User: The target is an AcrR family transcriptional regulator from Nocardia: MLSGVARTEGNRAPGRPAAASRDDVLDAAVQVFLSGKRVDANAIAAQLGLGRTSIYRWFGSRHGLLGAALARQLERMVAYAERRSTATGGERLVEILDRAIHWLVEDGSLRTYFDQESTSALRVITRSDGVVHPAAVSIVEGLLERAEEQGYQPPIDRATLAYALVRLWEAFLYNDAVAGFQGDVERLSRVQAALLRA

The starting binder is a 90-residue minibinder: DDDEEEEILLLAFFFMMALIEFFLYYFLIPDEKMKEAEEDDEHSSEEKKKKRRRIRARAIRVLVLLLKIKEDFLEFFFDFLEKEEEEEDQ

Here is the predicted structure of the unmutated complex.
Amino acid sequence: MLSGVARTEGNRAPGRPAAASRDDVLDAAVQVFLSGKRVDANAIAAQLGLGRTSIYRWFGSRHGLLGAALARQLERMVAYAERRSTATGGERLVEILDRAIHWLVEDGSLRTYFDQESTSALRVITRSDGVVHPAAVSIVEGLLERAEEQGYQPPIDRATLAYALVRLWEAFLYNDAVAGFQGDVERLSRVQAALLRA
Amino acid sequence: DDDEEEEILLLAFFFMMALIEFFLYYFLIPDEKMKEAEEDDEHSSEEKKKKRRRIRARAIRVLVLLLKIKEDFLEFFFDFLEKEEEEEDQ
Repeated sequence: MLSGVARTEGNRAPGRPAAASRDDVLDAAVQVFLSGKRVDANAIAAQLGLGRTSIYRWFGSRHGLLGAALARQLERMVAYAERRSTATGGERLVEILDRAIHWLVEDGSLRTYFDQESTSALRVITRSDGVVHPAAVSIVEGLLERAEEQGYQPPIDRATLAYALVRLWEAFLYNDAVAGFQGDVERLSRVQAALLRA
Repeated sequence: DDDEEEEILLLAFFFMMALIEFFLYYFLIPDEKMKEAEEDDEHSSEEKKKKRRRIRARAIRVLVLLLKIKEDFLEFFFDFLEKEEEEEDQ
């Protein structure tokens, strides 16, 4: 079930780990995504010395792998913004979320993904029962909770606010990347700041 | 009937997007300008601040309702488009 093929070639000597893990596959998928190339499960399996059935067993489908990779990338971007923040409370929250949306737009990887896969990509990102949307809501809820611990008073309950913010991110990305709306990240930044104000 | 239903769904989707954009532009964004005016009036009472918070909370709840309706239309619309893409590939 796990990477048996890679283990056979890499583990003929005792004590040598050779099998790629679920995390290794996910990291490879993120790197392919960031390069602007189509994420191809068979190519990633070949790159890592795995049989393709291991990847599909872990992620269910190519779209499941993409969803997990996108969620991982969002987690990393937010964590990076958190580490760089020198503010506290609500000011910190606004700074982190603003950096996240600017980075998503400036990186261009989501735009390329939407250009190449359009409605499929939007569904992967927005499905309530998928991987990306719940992860994004959870990340934003965590940021809100930490800001509240530092004195931030949200204008509405945390769950409702996080939902609103994430759905606005999705709408902006769709309009900017797929529908031909010229992105105005400054507009999204102002709306996001307005929603966050107590 | 299928063509008519598709046209109606597309119009509903664009109408919902227009309402969301209108709401963002005229009700949420001016709050930053109103905050600047309120900050210039440093002696605003706590009652005024609480009233503004309640108004903002109501605006956000309305926005969330619109976003949920938009997502229902979007899911229905994408299921329809996915079905058409499969038929074209056959």

Where do they meet?

Model: The binder's first and third helices lie against a mostly helical surface of the target. It includes nonpolar residues such as Leu122, Leu168, Val191 and Leu195, the aromatics Tyr163 and Tyr174, and several arginines. All structures and binding outcomes here come from prediction, and none from measurement.

User: The first round tries L67F, in the binder's third helix. What happens?

Model: The modelled interaction gets weaker. Leu67 rests against the target's Ala164 and Arg167, and phenylalanine also reaches Tyr163 and Leu168. Binder Glu71 gains hydrogen bonds, but binder Val64 loses the target's Thr160, so the larger ring may disturb the neighbouring fit. The starting design remains the current lead.

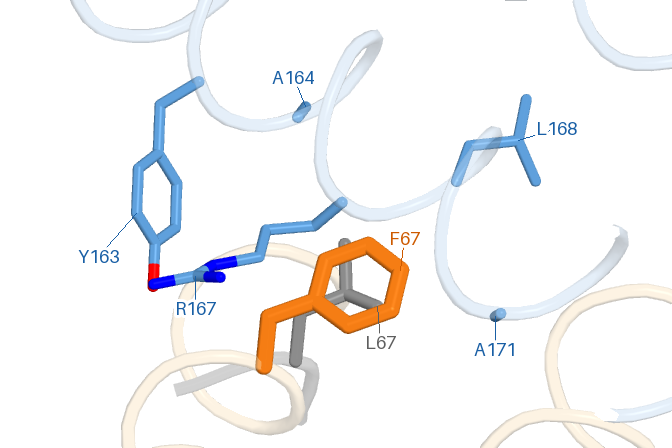
L67F beside target Tyr163, Ala164, Arg167 and Leu168, with the old side chain gray, the new one orange and target residues blue. In every panel, a dashed line is a polar contact in that particular model; a bond that most other predictions lack is treated as absent in the text.

User: What about A57M with I60E?

Model: The modelled interface deteriorates sharply, leaving no reliable pose. Binder Ala57 only grazes the target, whereas Ile60 nestles against its Pro155, Ile156 and Leu195. A charge in that greasy patch is a plausible cause, though the two substitutions cannot be separated.

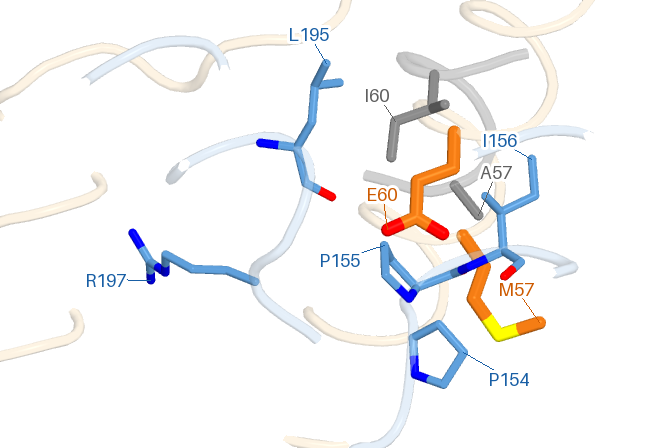
I60E and A57M, laid onto the earlier pose, near target Pro155, Ile156 and Leu195.

User: And V64D alone?

Model: This is expected to be a much weaker binder. Val64 sits against the target's Thr160, Tyr163 and Ala164, and with aspartate the complex cannot be placed with confidence. Shielding a carboxylate from water there is probably costly.

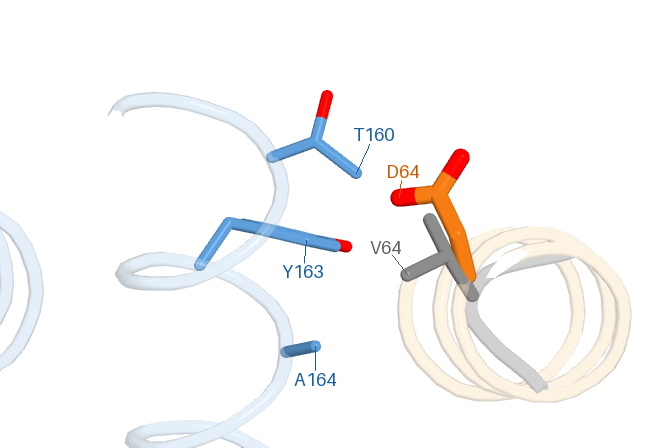
V64D with target Thr160, Tyr163 and Ala164.

User: Suppose it is V64Y, together with L24M?

Model: The modelled interaction gets weaker, and the pose is uncertain. Tyrosine may be too bulky for valine's place, while methionine replaces a first-helix leucine that lies against the target's Leu168 and Val191. Either could be responsible.

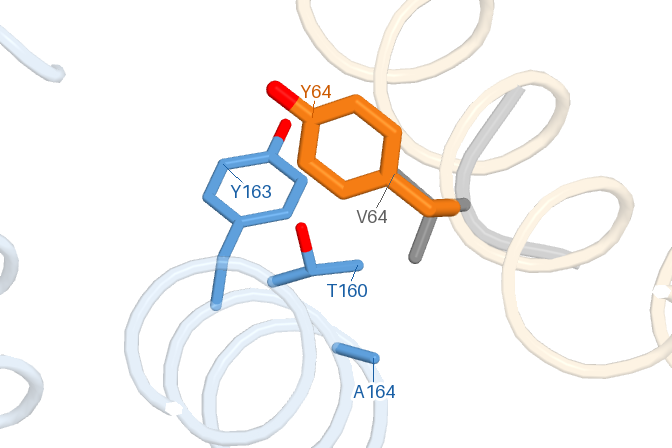
V64Y with target Thr160, Tyr163 and Ala164.

User: What does E32K do in the second helix?

Model: The modelled interaction is essentially unchanged. Binder Glu32 only brushes the target's Arg197, and lysine finds no lasting partner. Binder Arg53 also leaves the target's Ala198, apparently at little cost. The current lead stays.

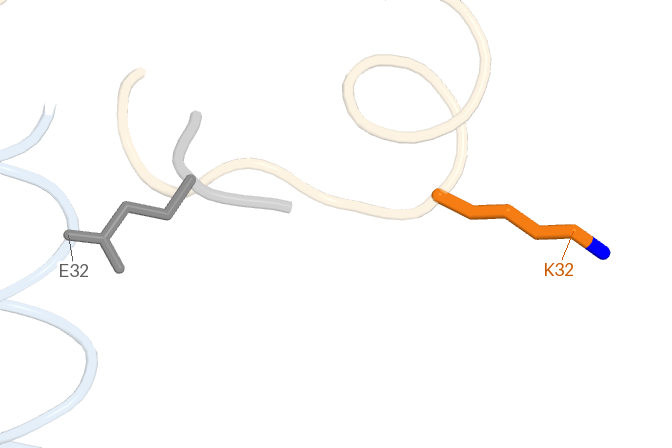
E32K, with the old binder laid onto the new pose and no target residue near enough to draw.

User: How do R56W and R61L fare together?

Model: The modelled interface deteriorates badly, and no dependable pose emerges. Binder Arg56 lies near the target's Arg197, a like charge, and Arg61 leans on its Ile156. Removing a repulsion might seem helpful, but the pair also swaps two soluble side chains for greasy ones. The old contacts do not settle the cause.

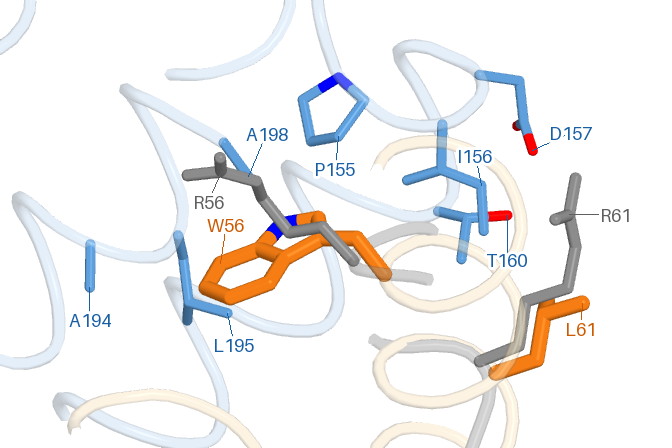
R56W and R61L near target Pro155, Ile156, Leu195 and Ala198.

User: And D31Y with L67V?

Model: That variant is expected to be a far weaker binder, with no trustworthy pose. Asp31, in a binder loop, has no regular target contact. Valine is shorter than leucine and less suited to helices, so it may lose the fit against the target's Ala164 and Arg167, although this round does not isolate it.

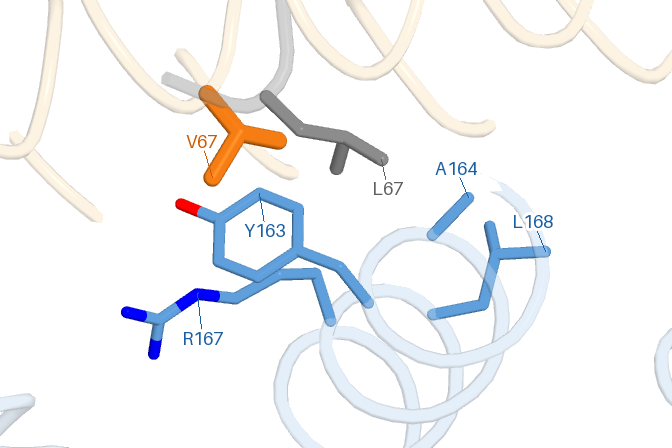
L67V with target Tyr163, Ala164, Arg167 and Leu168.

User: What comes of E32S with K35G?

Model: The modelled interface holds about level. Binder Lys35 is no longer there to repel the target's Arg197, but Glu32's faint touch goes too, as does binder Arg53's contact with target Ala198. Neither new residue engages the target, which suggests these positions are peripheral. The starting design is still the current lead.

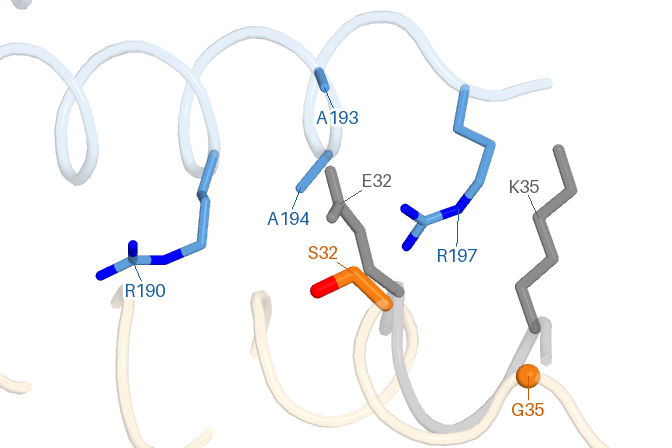
E32S and K35G near target Arg190, Ala193, Ala194 and Arg197.

User: Next is M17N, in the first helix.

Model: The modelled interaction gets stronger. Methionine lies against the target's Ala171, whereas asparagine meets Val178. Elsewhere, binder Glu71 gains a hydrogen bond to target Tyr163 and eases away from the like-charged Glu170, binder Leu81 reaches target Thr119, and the Arg53 contact with Ala198 lapses. The shorter, polar side chain may let the binder settle differently. This becomes the current lead, and M17N is carried forward.

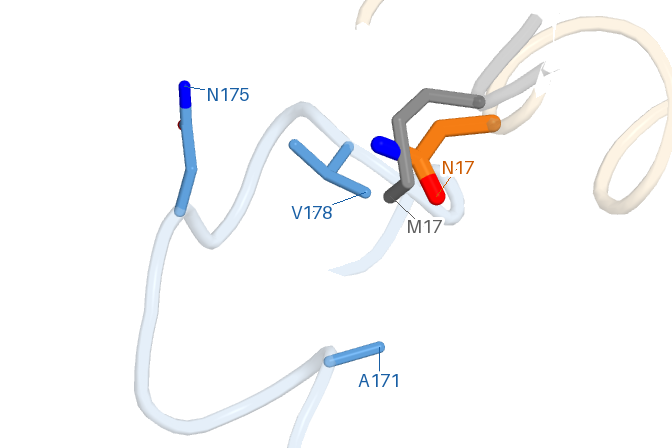
M17N with target Ala171, Asn175 and Val178.

User: What does F77Y do to that design?

Model: It is expected to be a weaker binder than the current lead. Neither ring at this third-helix position keeps a steady hold on the target, so the contacts do not explain the cost of the added hydroxyl.

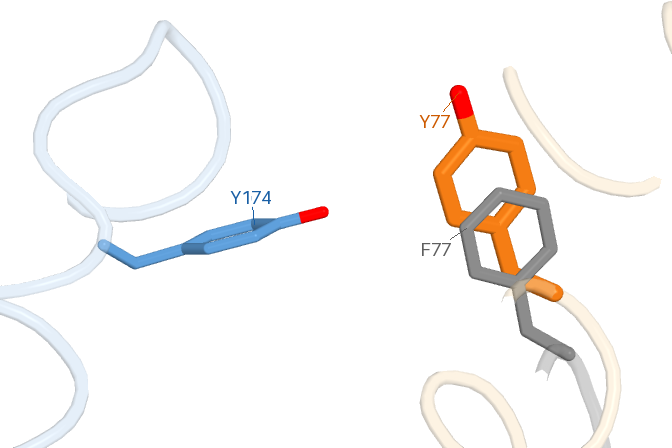
F77Y near target Tyr174.

User: How about R61F with L74P?

Model: The modelled interface deteriorates severely, and the pose becomes unreliable. In the current lead, Arg61 touches the target's Ile156, while Leu74 only skims its Leu122 and Thr126. Proline lacks the backbone hydrogen that a helix needs and could kink the third helix, but phenylalanine may share the blame.

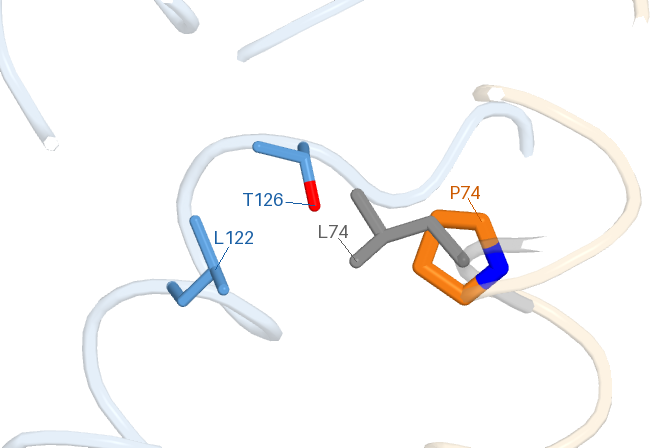
L74P with target Leu122 and Thr126.

User: And L67V paired with D79G?

Model: The modelled interaction gets much weaker, with no credible pose. Leucine's fit against the target's Ala164 and Arg167 is again at stake. Binder Asp79 has no steady partner here, though glycine could loosen its helix. Two large losses with L67V cast suspicion on valine without proving it the cause.

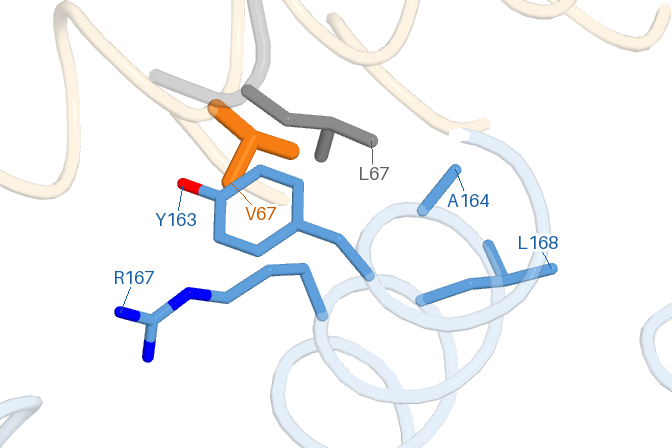
L67V among target Tyr163, Ala164, Arg167 and Leu168.

User: What happens with F78N?

Model: A much weaker binder is expected. Phe78, on the third helix, covers the target's Leu122 and Arg123. Asparagine keeps Arg123 and hydrogen bonds to Thr126, but gives up Leu122, which binder Phe77 now touches. These gains apparently cannot replace the ring's broad nonpolar surface.

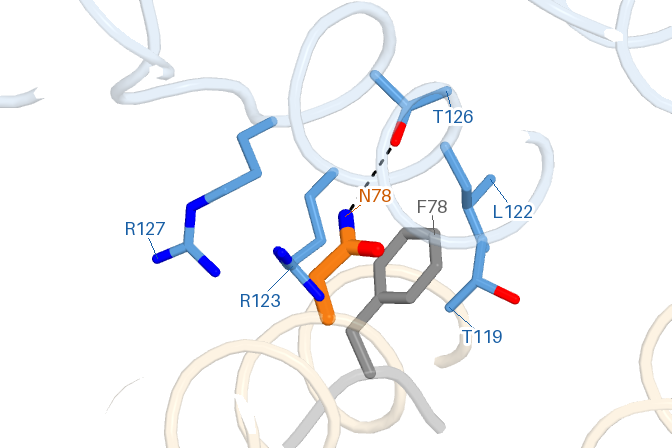
F78N with target Leu122, Arg123 and Thr126.

User: And Y25Q, in the first helix?

Model: The modelled interaction stays much the same. Tyr25 lies against the target's Arg187 in the starting design but has no persistent contact in the current lead, and glutamine makes none either. The substitution is not kept.

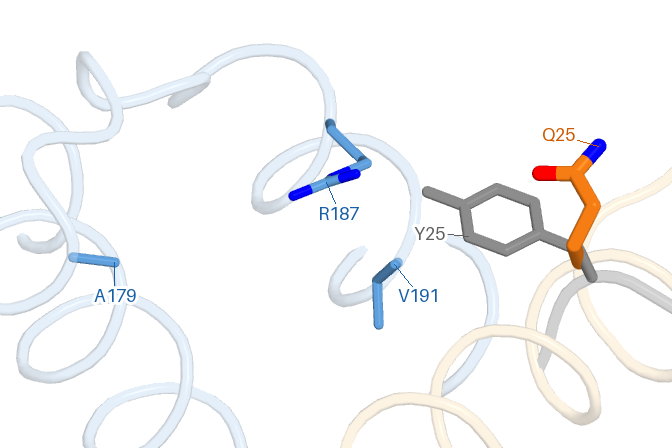
Y25Q near target Ala179, Arg187 and Val191.

User: What about L28I with L81K?

Model: The modelled interface improves greatly. Leu28, on the first helix, only grazes the target's Ala194 and Leu195, while isoleucine sits properly against Leu195. Lys81, on the third helix, gives up leucine's contact with target Thr119. Binder Glu6 and Leu9 now meet that threonine, Glu6 with a hydrogen bond. The first helix may be better seated at both ends, but neither substitution can be credited alone. Both are kept.

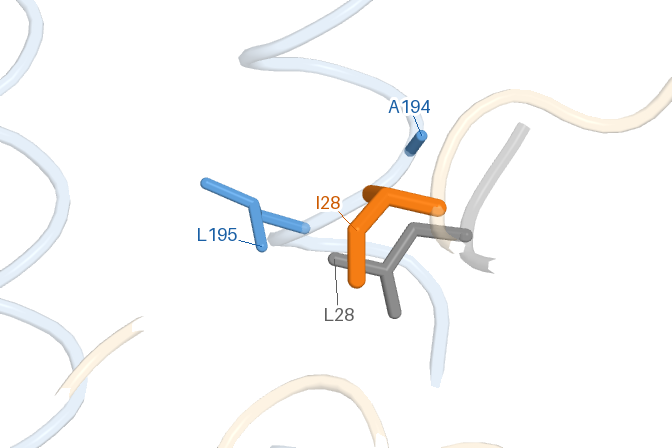
L28I with target Ala194 and Leu195.

User: Which design comes out best overall?

Model: The one carrying M17N, L28I and L81K, which has a confidently predicted interface and is expected to be a far stronger binder than the start: DDDEEEEILLLAFFFMNALIEFFLYYFIIPDEKMKEAEEDDEHSSEEKKKKRRRIRARAIRVLVLLLKIKEDFLEFFFDFKEKEEEEEDQ

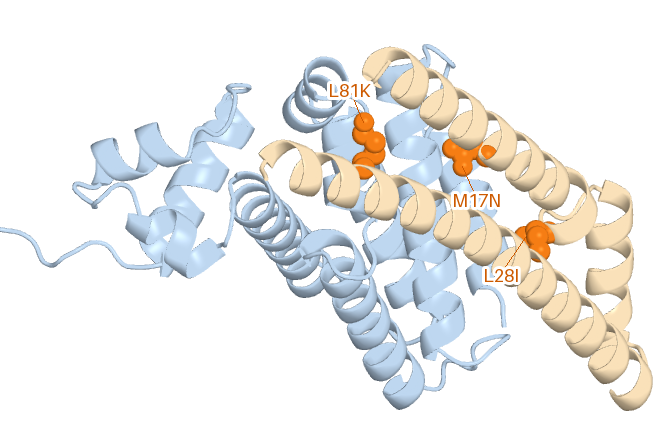
The whole final complex, with the target pale blue, the binder pale orange and side chains that differ from the start as orange spheres.

User: So what does this target want from a binder?

Model: The predictions favor a well-fitted nonpolar core. On the binder's third helix, that means Ile60 against target Pro155, Ile156 and Leu195, Val64 against Thr160 and Tyr163, Leu67 against Ala164 and Arg167, and the Phe78 ring over Leu122 and Arg123. Positions 64, 67 and 78 have support from single substitutions.

On the first helix, they favor a small polar side chain at 17, where asparagine hydrogen bonds to target Asn175 in the final model. Binder Leu24 and Ile28 cover target Leu168, Val191 and Leu195, and Ile28 with Lys81 is favored as a pair.

Acidic binder residues meet the target's arginines in that model: Glu21 with Arg187, Glu71 with Arg167, and Glu75, Asp79, Glu82 and Glu85 around Arg123 and Arg127. No round tests these salt bridges on their own. Binder positions 25, 32 and 35 tolerate the changes tried.

The predictions argue against charge at 64, extra bulk at 67, tyrosine at 77 and a small polar residue at 78. Less certainly, since they come only in pairs, they also discourage charge at 60, valine at 67, greasy replacements for Arg56 and Arg61, and proline or glycine within the third helix.